User: This target, the general stress protein CsbD from Chitinophagaceae, offers a tryptophan at the edge of a mostly helical binding site. How does a nanobody engage it?

Target sequence, possibly a single domain: MKKDLWKLDIEQLQTLYRDENKELENRLLSGSSWEDVSDLRHQIGELSTVIYKKLNASHFDHPAEKSRRNE

Starting nanobody: QVQLQESGGGLVQAGGSLRLSCAASGTIDSIYSMGWYRQAPGKEREFVATIPNLGITNYADSVKGRFTISRDNAKNTVYLQMNSLKPEDTAVYYCAVITISSRYSGKAGPYWGQGTQVTVSS

The two are predicted to dock like this:
Amino acid sequence: MKKDLWKLDIEQLQTLYRDENKELENRLLSGSSWEDVSDLRHQIGELSTVIYKKLNASHFDHPAEKSRRNE
Amino acid sequence: QVQLQESGGGLVQAGGSLRLSCAASGTIDSIYSMGWYRQAPGKEREFVATIPNLGITNYADSVKGRFTISRDNAKNTVYLQMNSLKPEDTAVYYCAVITISSRYSGKAGPYWGQGTQVTVSS
């Protein structure tokens, strides 16, 4: 569970993504297999998910929520 | 299995622009990342820019704001637009392609172009 990623802002997340993806690319270009980088690949995938959701969250917090809400 | 065709290098005066292209062909399942690296005489090859399939680009600090990487996934082609060129940018520029998996060996297989010379005169 990566709760700390959700606390980072978009600039921090993109910086972390760039650093980790550069490391992944360097290892693959140096002869590592996809299996050798599986933990890094998983972490990059989680970063990508959080980035995508944060970039799109402001577009979905609007009137549609009122139309389907019942409390 | 993957062939890379680079183009766009040459001689240019400082302050000028060049656009590099690198087209990947052959047996390609899918491409994780495409990028550019460069090597000046007597120096180790250095990172310039990459664009992974998710599109979050990365640049070396020395080229940020001057170089722009892009890719056309339908053509398996990566571009490097180089503006405001400096003599320090003089190098052989190499295209690199990482495929998502090598189903036959478990390796991503680095695929490198043969390089294209960029020379920036002062």

Advisor: All structures and binding effects here are computed, and only experiments could confirm them. Numbering runs sequentially along each chain, without an antibody scheme.

That tryptophan, target Trp34, touches binder Tyr32 and Ala108 and hydrogen-bonds to the backbone of binder Thr99. In the binder's CDR1, Tyr32 also hydrogen-bonds to target Asn21, and Ser33 to target Glu25. CDR2 covers target Tyr17 and Arg18, while CDR3 and framework residues gather around target Leu29. Each mutant alters the binder and is compared with the baseline, the best design so far.

User: Sort p.Arg103Gly with p.Gly109Ser into one of three bins: stronger binder, weaker binder, or no change.

Advisor: Stronger binder, by prediction, so this becomes the baseline. Neither CDR3 position holds a steady contact before or after. Binder Ala96 gains target Leu29, while binder Tyr32 and Thr99 lose target Trp34. These contacts do not explain the gain, though altered loop flexibility might.

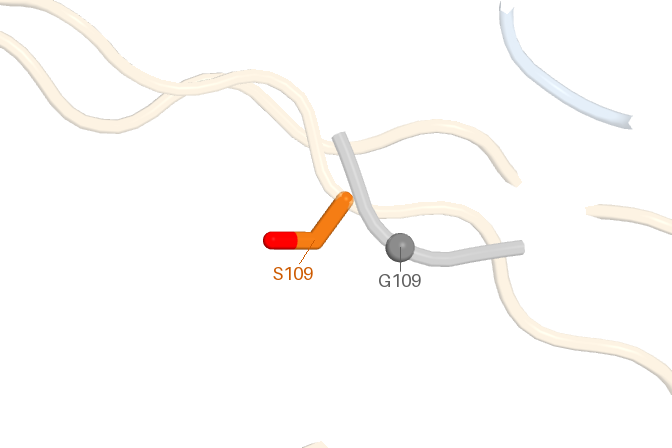
The binder's p.Gly109Ser, with no target residue near enough to draw; close-ups show old side chains in gray, new ones in orange and target residues in blue. Throughout, dashed lines are the polar contacts of just the one model drawn; the text goes by what most predictions agree on, which may be fewer bonds.

User: True or false: p.Ile56Val, p.Ala96Leu and p.Lys107Leu together weaken binding.

Advisor: True, predicted binding is far weaker, with no reliable pose. In the baseline, CDR2's Ile56 rests on target Tyr17, Arg18 and Ile51. In CDR3, Ala96 meets target Leu29 and Lys107 grazes target Trp34. Valine may reach too little or leucine may crowd, but the effects cannot be separated.

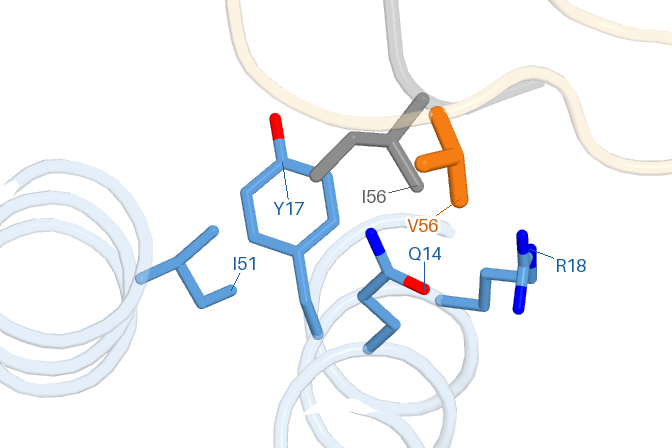
The p.Ile56Val site overlaid on the baseline pose, with target Tyr17, Arg18 and Ile51.

User: Could p.Tyr32His with p.Pro110Gln cost the binder some of its grip?

Advisor: Yes, the modelled grip loosens sharply, and no dependable pose emerges. Histidine probably cannot span Tyr32's distance to target Asn21, and glutamine puts a polar group where CDR3's Pro110 lies against target Leu28 and Leu29. Either could be responsible.

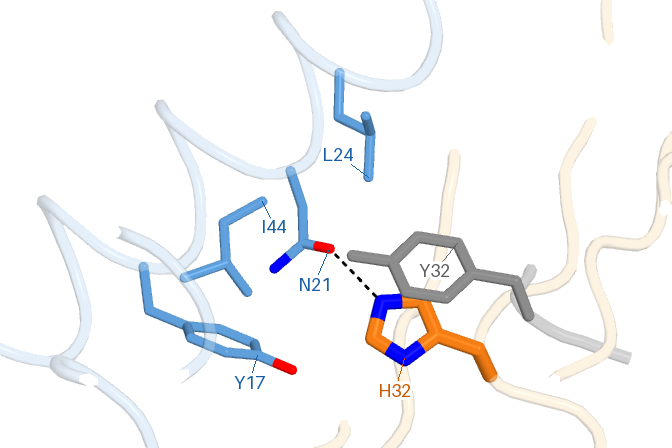
The p.Tyr32His site with target Asn21 and Leu24.

User: Can you help me understand how p.Tyr32Ile, p.Ser33Tyr and p.Asn58Ala affect recognition?

Advisor: Predicted recognition suffers badly, leaving the placement uncertain. All three original residues form hydrogen bonds: Tyr32 to target Asn21, Ser33 to target Glu25, and CDR2's Asn58 to the backbone of target Arg18. Isoleucine and alanine side chains cannot do this, and tyrosine is much bulkier than serine.

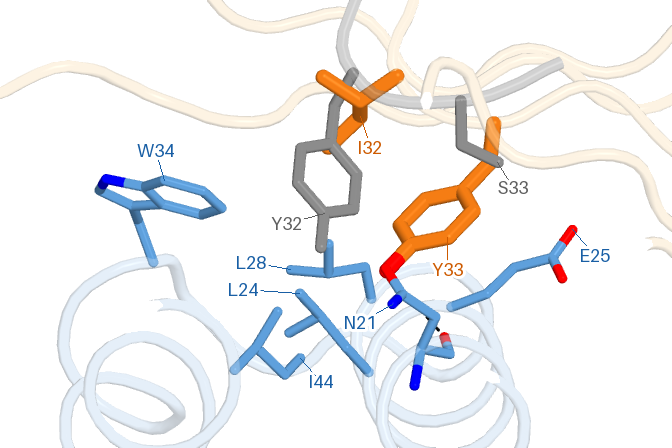
The p.Ser33Tyr and p.Tyr32Ile sites with target Asn21, Leu24 and Glu25.

User: Choose one label for p.Gly106Val with p.Pro110Ser: beneficial, detrimental, or neutral.

Advisor: Strongly detrimental in the prediction, which finds no convincing pose. Gly106 only brushes target Trp34, but valine could restrict how CDR3 bends. Serine would make a polar partner for the target leucines that Pro110 covers. Neither change is isolated here.

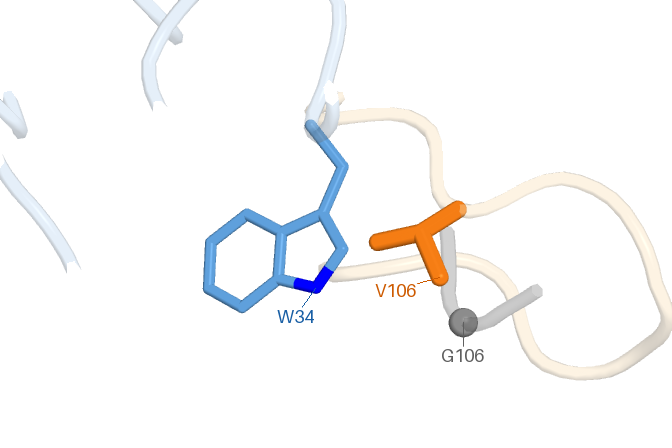
The p.Gly106Val site overlaid on the baseline pose, beside target Trp34.

User: Do p.Pro52Thr, p.Gly106Ala and p.Ala108Val together enhance binding?

Advisor: No, they reduce predicted binding, and the pose shifts. Ala106 now rests on target Trp34, and Val108 adds target Ser33 to alanine's contacts with target Leu28 and Trp34. But CDR2's Thr52 loses proline's contact with target Tyr17, and the CDR1 hydrogen bonds to target Asn21 and Glu25 disappear. New contacts, including a hydrogen bond from binder Tyr37 to target Asn26, apparently do not compensate.

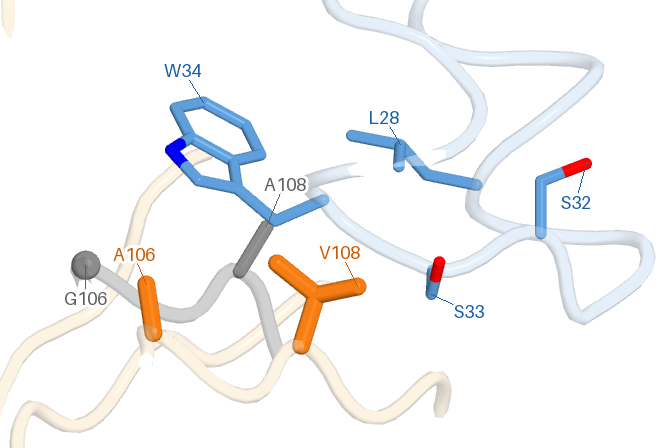
The p.Ala108Val and p.Gly106Ala sites with target Leu28, Ser33 and Trp34.

User: Is the mutant with p.Tyr32Phe, p.Thr50Asp and p.Asn58Gln stronger, weaker or unchanged?

Advisor: Much weaker, as computed, with no trustworthy pose. Phenylalanine lacks the hydroxyl for target Asn21. Aspartate brings a negative charge where CDR2's Thr50 hydrogen-bonds to target Glu25, inviting repulsion. Glutamine lengthens the side chain that bonds to target Arg18's backbone. Any of these could contribute.

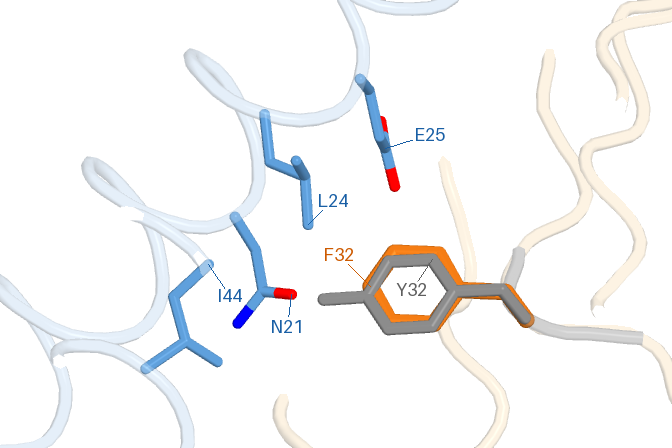
The p.Tyr32Phe site with target Asn21, Leu24 and Glu25.

User: True or false: p.Leu54Ile makes a weaker binder.

Advisor: False, it is predicted to bind more strongly and becomes the baseline. Both residues lie against target Tyr17 from CDR2, so the contacts alone give no reason. Isoleucine branches closer to the backbone, which may seat it better against the ring.

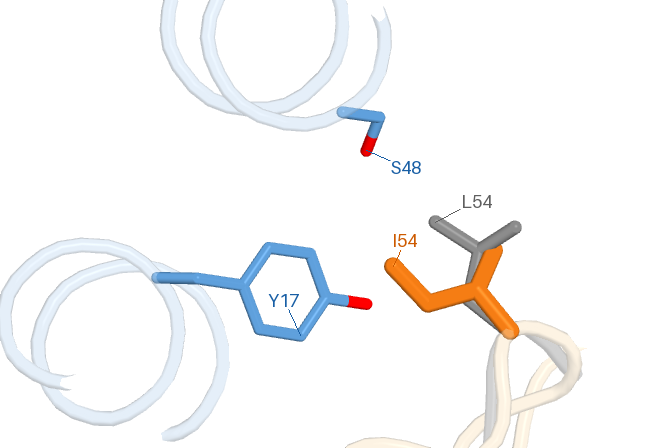
The p.Leu54Ile site with target Tyr17 and Ser48.

User: Could p.Tyr32Phe alone loosen the grip?

Advisor: Yes, the predicted grip loosens greatly. The ring still touches target Leu24, but loses both its hydrogen bond and its packing with target Asn21. Binder Pro52 and Ile54 also leave target Tyr17. Since only a hydroxyl is removed, that group seems to help position CDR2 as well as CDR1.

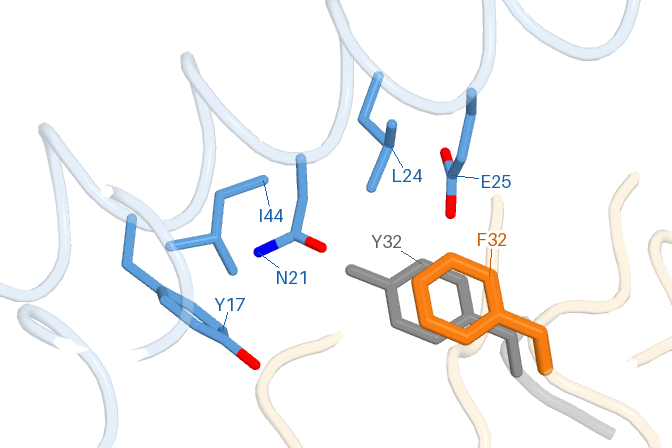
The p.Tyr32Phe site with target Tyr17, Asn21 and Leu24.

User: What do p.Tyr32Gly, p.Ile54Met and p.Pro110Asp do to recognition?

Advisor: Modelled recognition suffers severely, and no pose is credible. Glycine strips away the side chain serving target Asn21 and Leu24, flexible methionine replaces isoleucine at target Tyr17, and aspartate puts charge beside target Leu28 and Leu29. Losing the tyrosine could be enough, given the phenylalanine result.

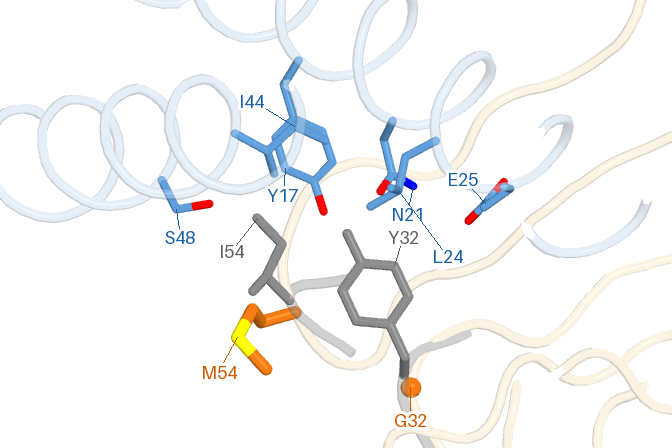
The p.Ile54Met and p.Tyr32Gly sites overlaid on the baseline pose, with target Tyr17, Asn21 and Leu24.

User: Which label fits p.Tyr32Trp, p.Ile98Thr and p.Ile100Leu together: beneficial, detrimental, or neutral?

Advisor: Highly detrimental, by prediction, with the binder's position unresolved. Tryptophan is larger than tyrosine and lacks its hydroxyl. In CDR3, threonine offers less nonpolar surface where Ile98 covers target Glu25, Leu28 and Leu29, while leucine reshapes the residue touching target Trp34. Their shares are unknown.

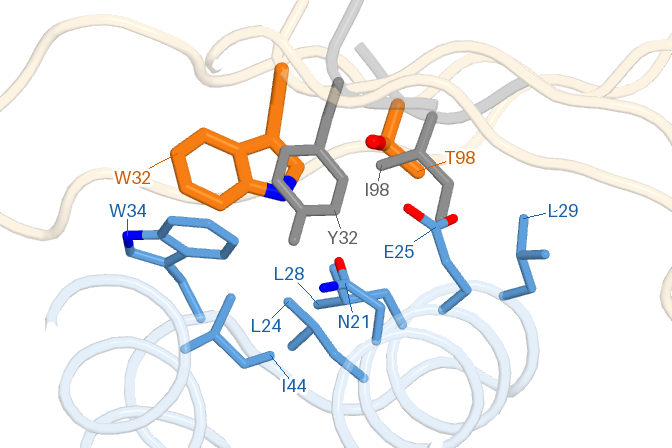
The p.Tyr32Trp and p.Ile98Thr sites with target Asn21, Glu25, Leu28 and Leu29.

User: Does p.Ser33Met enhance binding?

Advisor: No, it greatly reduces computed binding. Methionine touches target Glu25 and Leu29 but gives up serine's hydrogen bond to the glutamate. Binder Tyr32 trades target Asn21 for Trp34, binder Pro52 leaves target Tyr17, and binder Lys64 nears the likewise positive target Arg18. A small hydrogen-bond donor seems to suit this spot better.

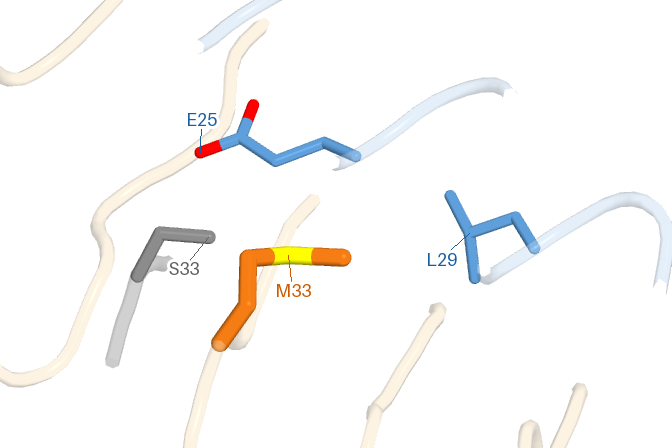
The p.Ser33Met site with target Glu25 and Leu29.

User: Sort p.Ile100Leu alone: stronger, weaker, or no change.

Advisor: Essentially no predicted change, so the baseline keeps isoleucine. Either side chain rests on target Trp34, suggesting that this contact tolerates some variation in shape. The earlier triple mutant therefore probably owes its loss to its other substitutions.

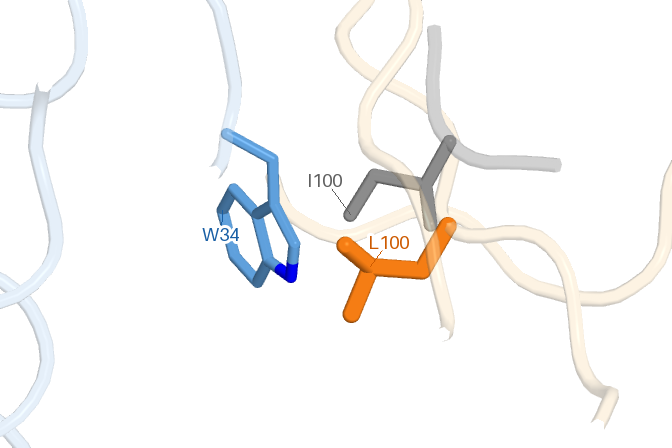
The p.Ile100Leu site beside target Trp34.

User: True or false: p.Pro52Phe weakens binding.

Advisor: True, the prediction is far weaker. Proline lies against target Tyr17, whereas phenylalanine meets target Asn21. Binder Tyr37 gains a hydrogen bond to target Glu25 as binder Ser33 loses its packing there. Compact, rigid proline may be what fits CDR2 to this helix.

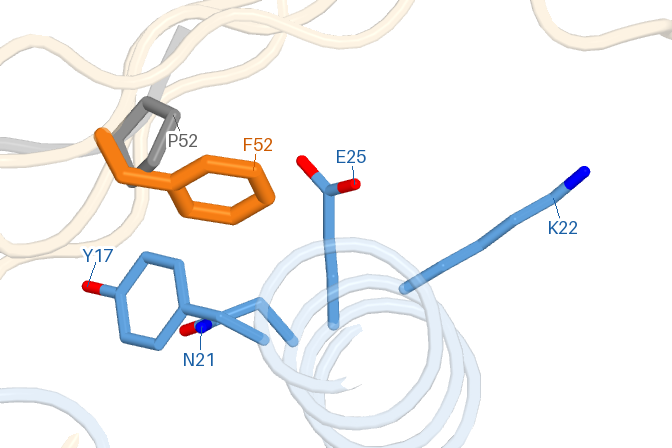
The p.Pro52Phe site with target Tyr17, Asn21 and Glu25.

User: Could p.Pro52Asn with p.Ile56Phe cost some grip?

Advisor: Yes, a great deal in the model. Asn52 leaves target Tyr17 and only skims target Asn21 and Glu25. Phe56 keeps target Tyr17 and Arg18 but swaps Ile51 for Asn21. Binder Tyr32 loses target Asn21, binder Ile54 loses target Tyr17, and binder Lys64 approaches target Arg18. This fits a need for proline, although phenylalanine may share the blame.

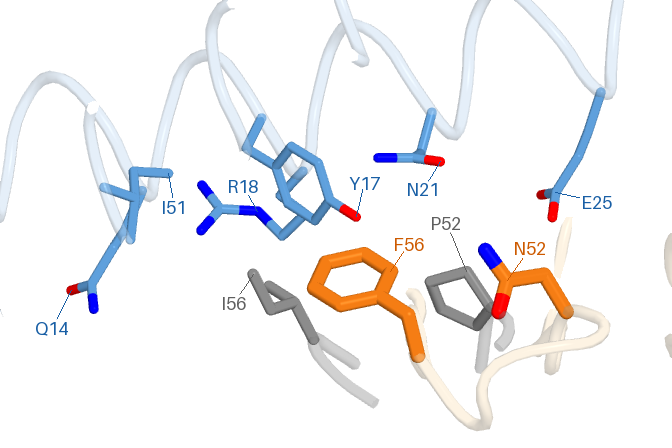
The p.Ile56Phe and p.Pro52Asn sites with target Tyr17, Arg18, Asn21 and Ile51.

User: Help me understand the effect of p.Lys107Ser, p.Ala108Arg and p.Pro110Ala on recognition.

Advisor: Predicted recognition improves, making this the baseline. Ser107 and Arg108 hold no steady contacts, giving up target Trp34 and, for position 108, Leu28. Ala110 keeps target Leu29 but not Leu28, and binder Ser33 packs less against target Glu25. Meanwhile, binder Tyr32 regains target Trp34, as does the backbone hydrogen bond from binder Thr99. CDR3 may settle better around the tryptophan, but no single substitution can be credited.

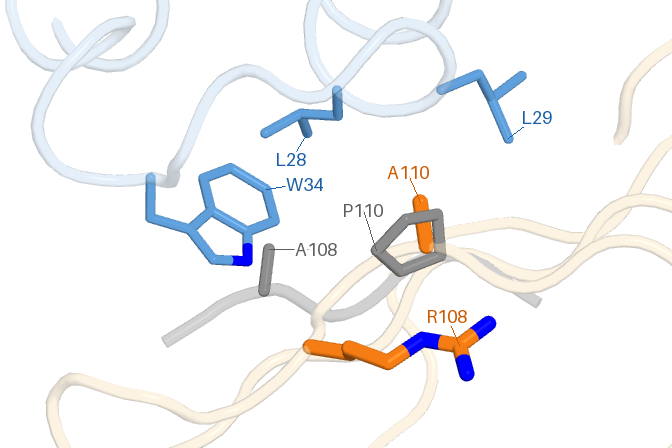
The p.Pro110Ala and p.Ala108Arg sites with target Leu28, Leu29 and Trp34.

User: Is p.Tyr32Trp with p.Ile98His beneficial, detrimental, or neutral?

Advisor: Severely detrimental, as modelled, with no reliable pose. Baseline Tyr32 links target Asn21, Leu24 and Trp34, while Ile98 spans target Glu25, Leu28, Leu29 and Trp34. A bulkier ring at the former and a polar ring at the latter could each disturb this central packing.

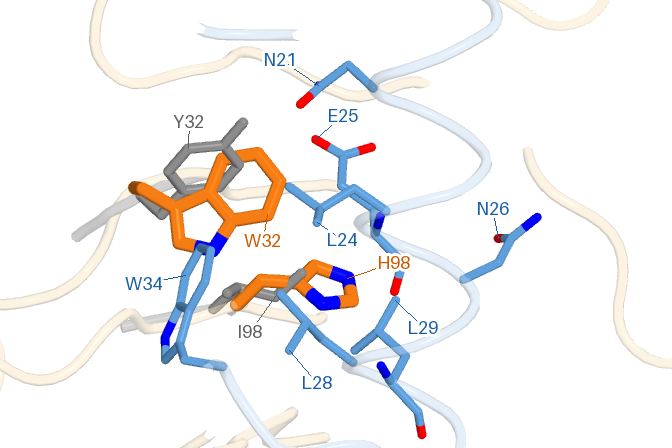
The p.Tyr32Trp and p.Ile98His sites overlaid on the baseline pose, with target Asn21, Leu28, Leu29 and Trp34.

User: Does p.Ile54Val enhance binding?

Advisor: No, predicted binding falls steeply. Valine, one carbon smaller, loses target Tyr17. Binder Pro52 loses it too, binder Ile56 leaves target Ile51, and binder Tyr32 stops packing against target Asn21. Branching near the backbone is apparently insufficient without isoleucine's reach.

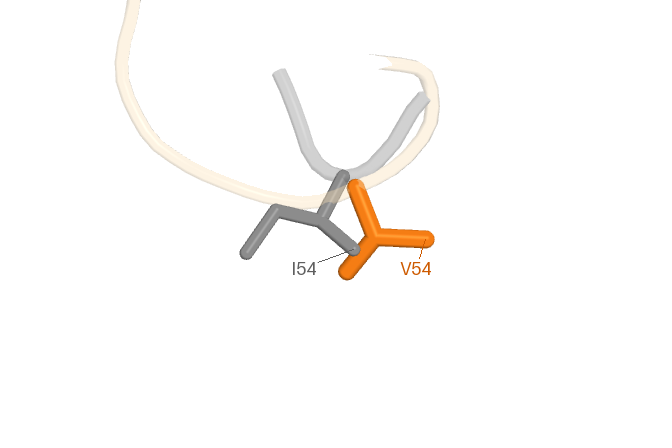
The p.Ile54Val site with the old binder overlaid on the new pose, and no target residue near enough to draw.

User: Which bin takes p.Ile54Leu: stronger, weaker, or no change?

Advisor: Weaker, by prediction, though less drastically than with valine. Leucine keeps target Tyr17 and adds target Ser48, so an extra contact need not help. This agrees with the earlier, opposite swap and suggests that both length and shape matter here.

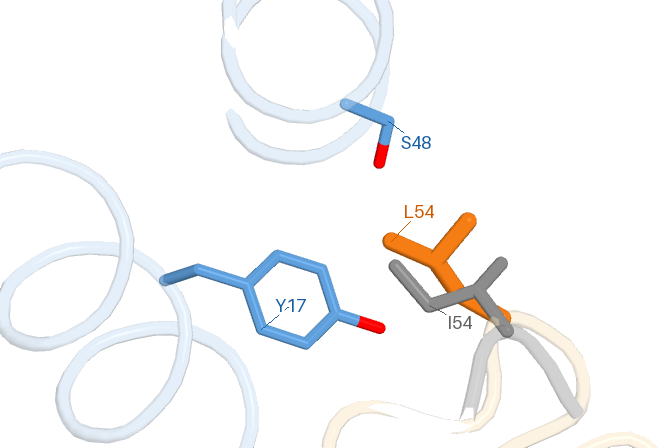
The p.Ile54Leu site with target Tyr17 and Ser48.

User: Which design comes out best, and what does this target want?

Advisor: The best carries p.Leu54Ile, p.Arg103Gly, p.Lys107Ser, p.Ala108Arg, p.Gly109Ser and p.Pro110Ala. It is predicted to bind far better than the starting nanobody, with a confidently modelled interface.

Final sequence: QVQLQESGGGLVQAGGSLRLSCAASGTIDSIYSMGWYRQAPGKEREFVATIPNIGITNYADSVKGRFTISRDNAKNTVYLQMNSLKPEDTAVYYCAVITISSGYSGSRSAYWGQGTQVTVSS

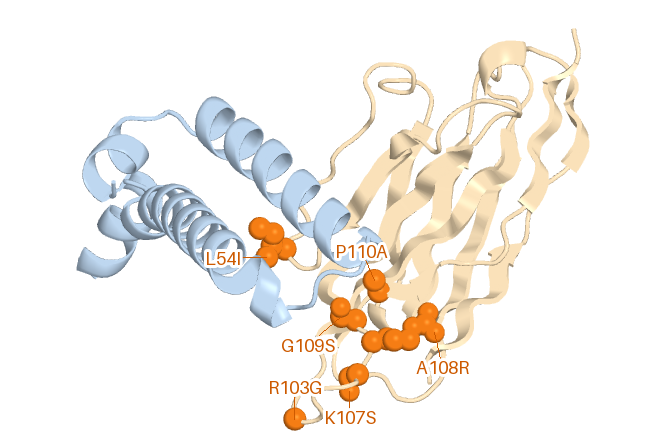
The whole final complex, with the target in pale blue, the binder in pale orange and side chains that differ from the start as orange spheres.

The predictions favor a precise polar center: binder Tyr32, hydroxyl included, at target Asn21, and small hydroxyl-bearing Ser33 and Thr50 at target Glu25. At target Tyr17, they favor compact Pro52 and isoleucine at binder position 54, with Ile56 alongside and Thr57's backbone bonded to target Arg18.

Target Leu28, Leu29 and Trp34 appear to want nonpolar cover, supplied by binder Ile98, Ala96, Ala110, Tyr37 and Trp112, with isoleucine or leucine at binder position 100 and a backbone hydrogen bond from Thr99. Binder positions 103 and 107 to 109 accept changes and may act through loop shape.

The clearest things to avoid in the binder are removing Tyr32's hydroxyl, adding bulk at positions 33 or 52, and shortening Ile54. Negative charge at position 50 and polar residues at 98 or 110 also look unfavorable in the predictions, though that evidence comes only from combined substitutions.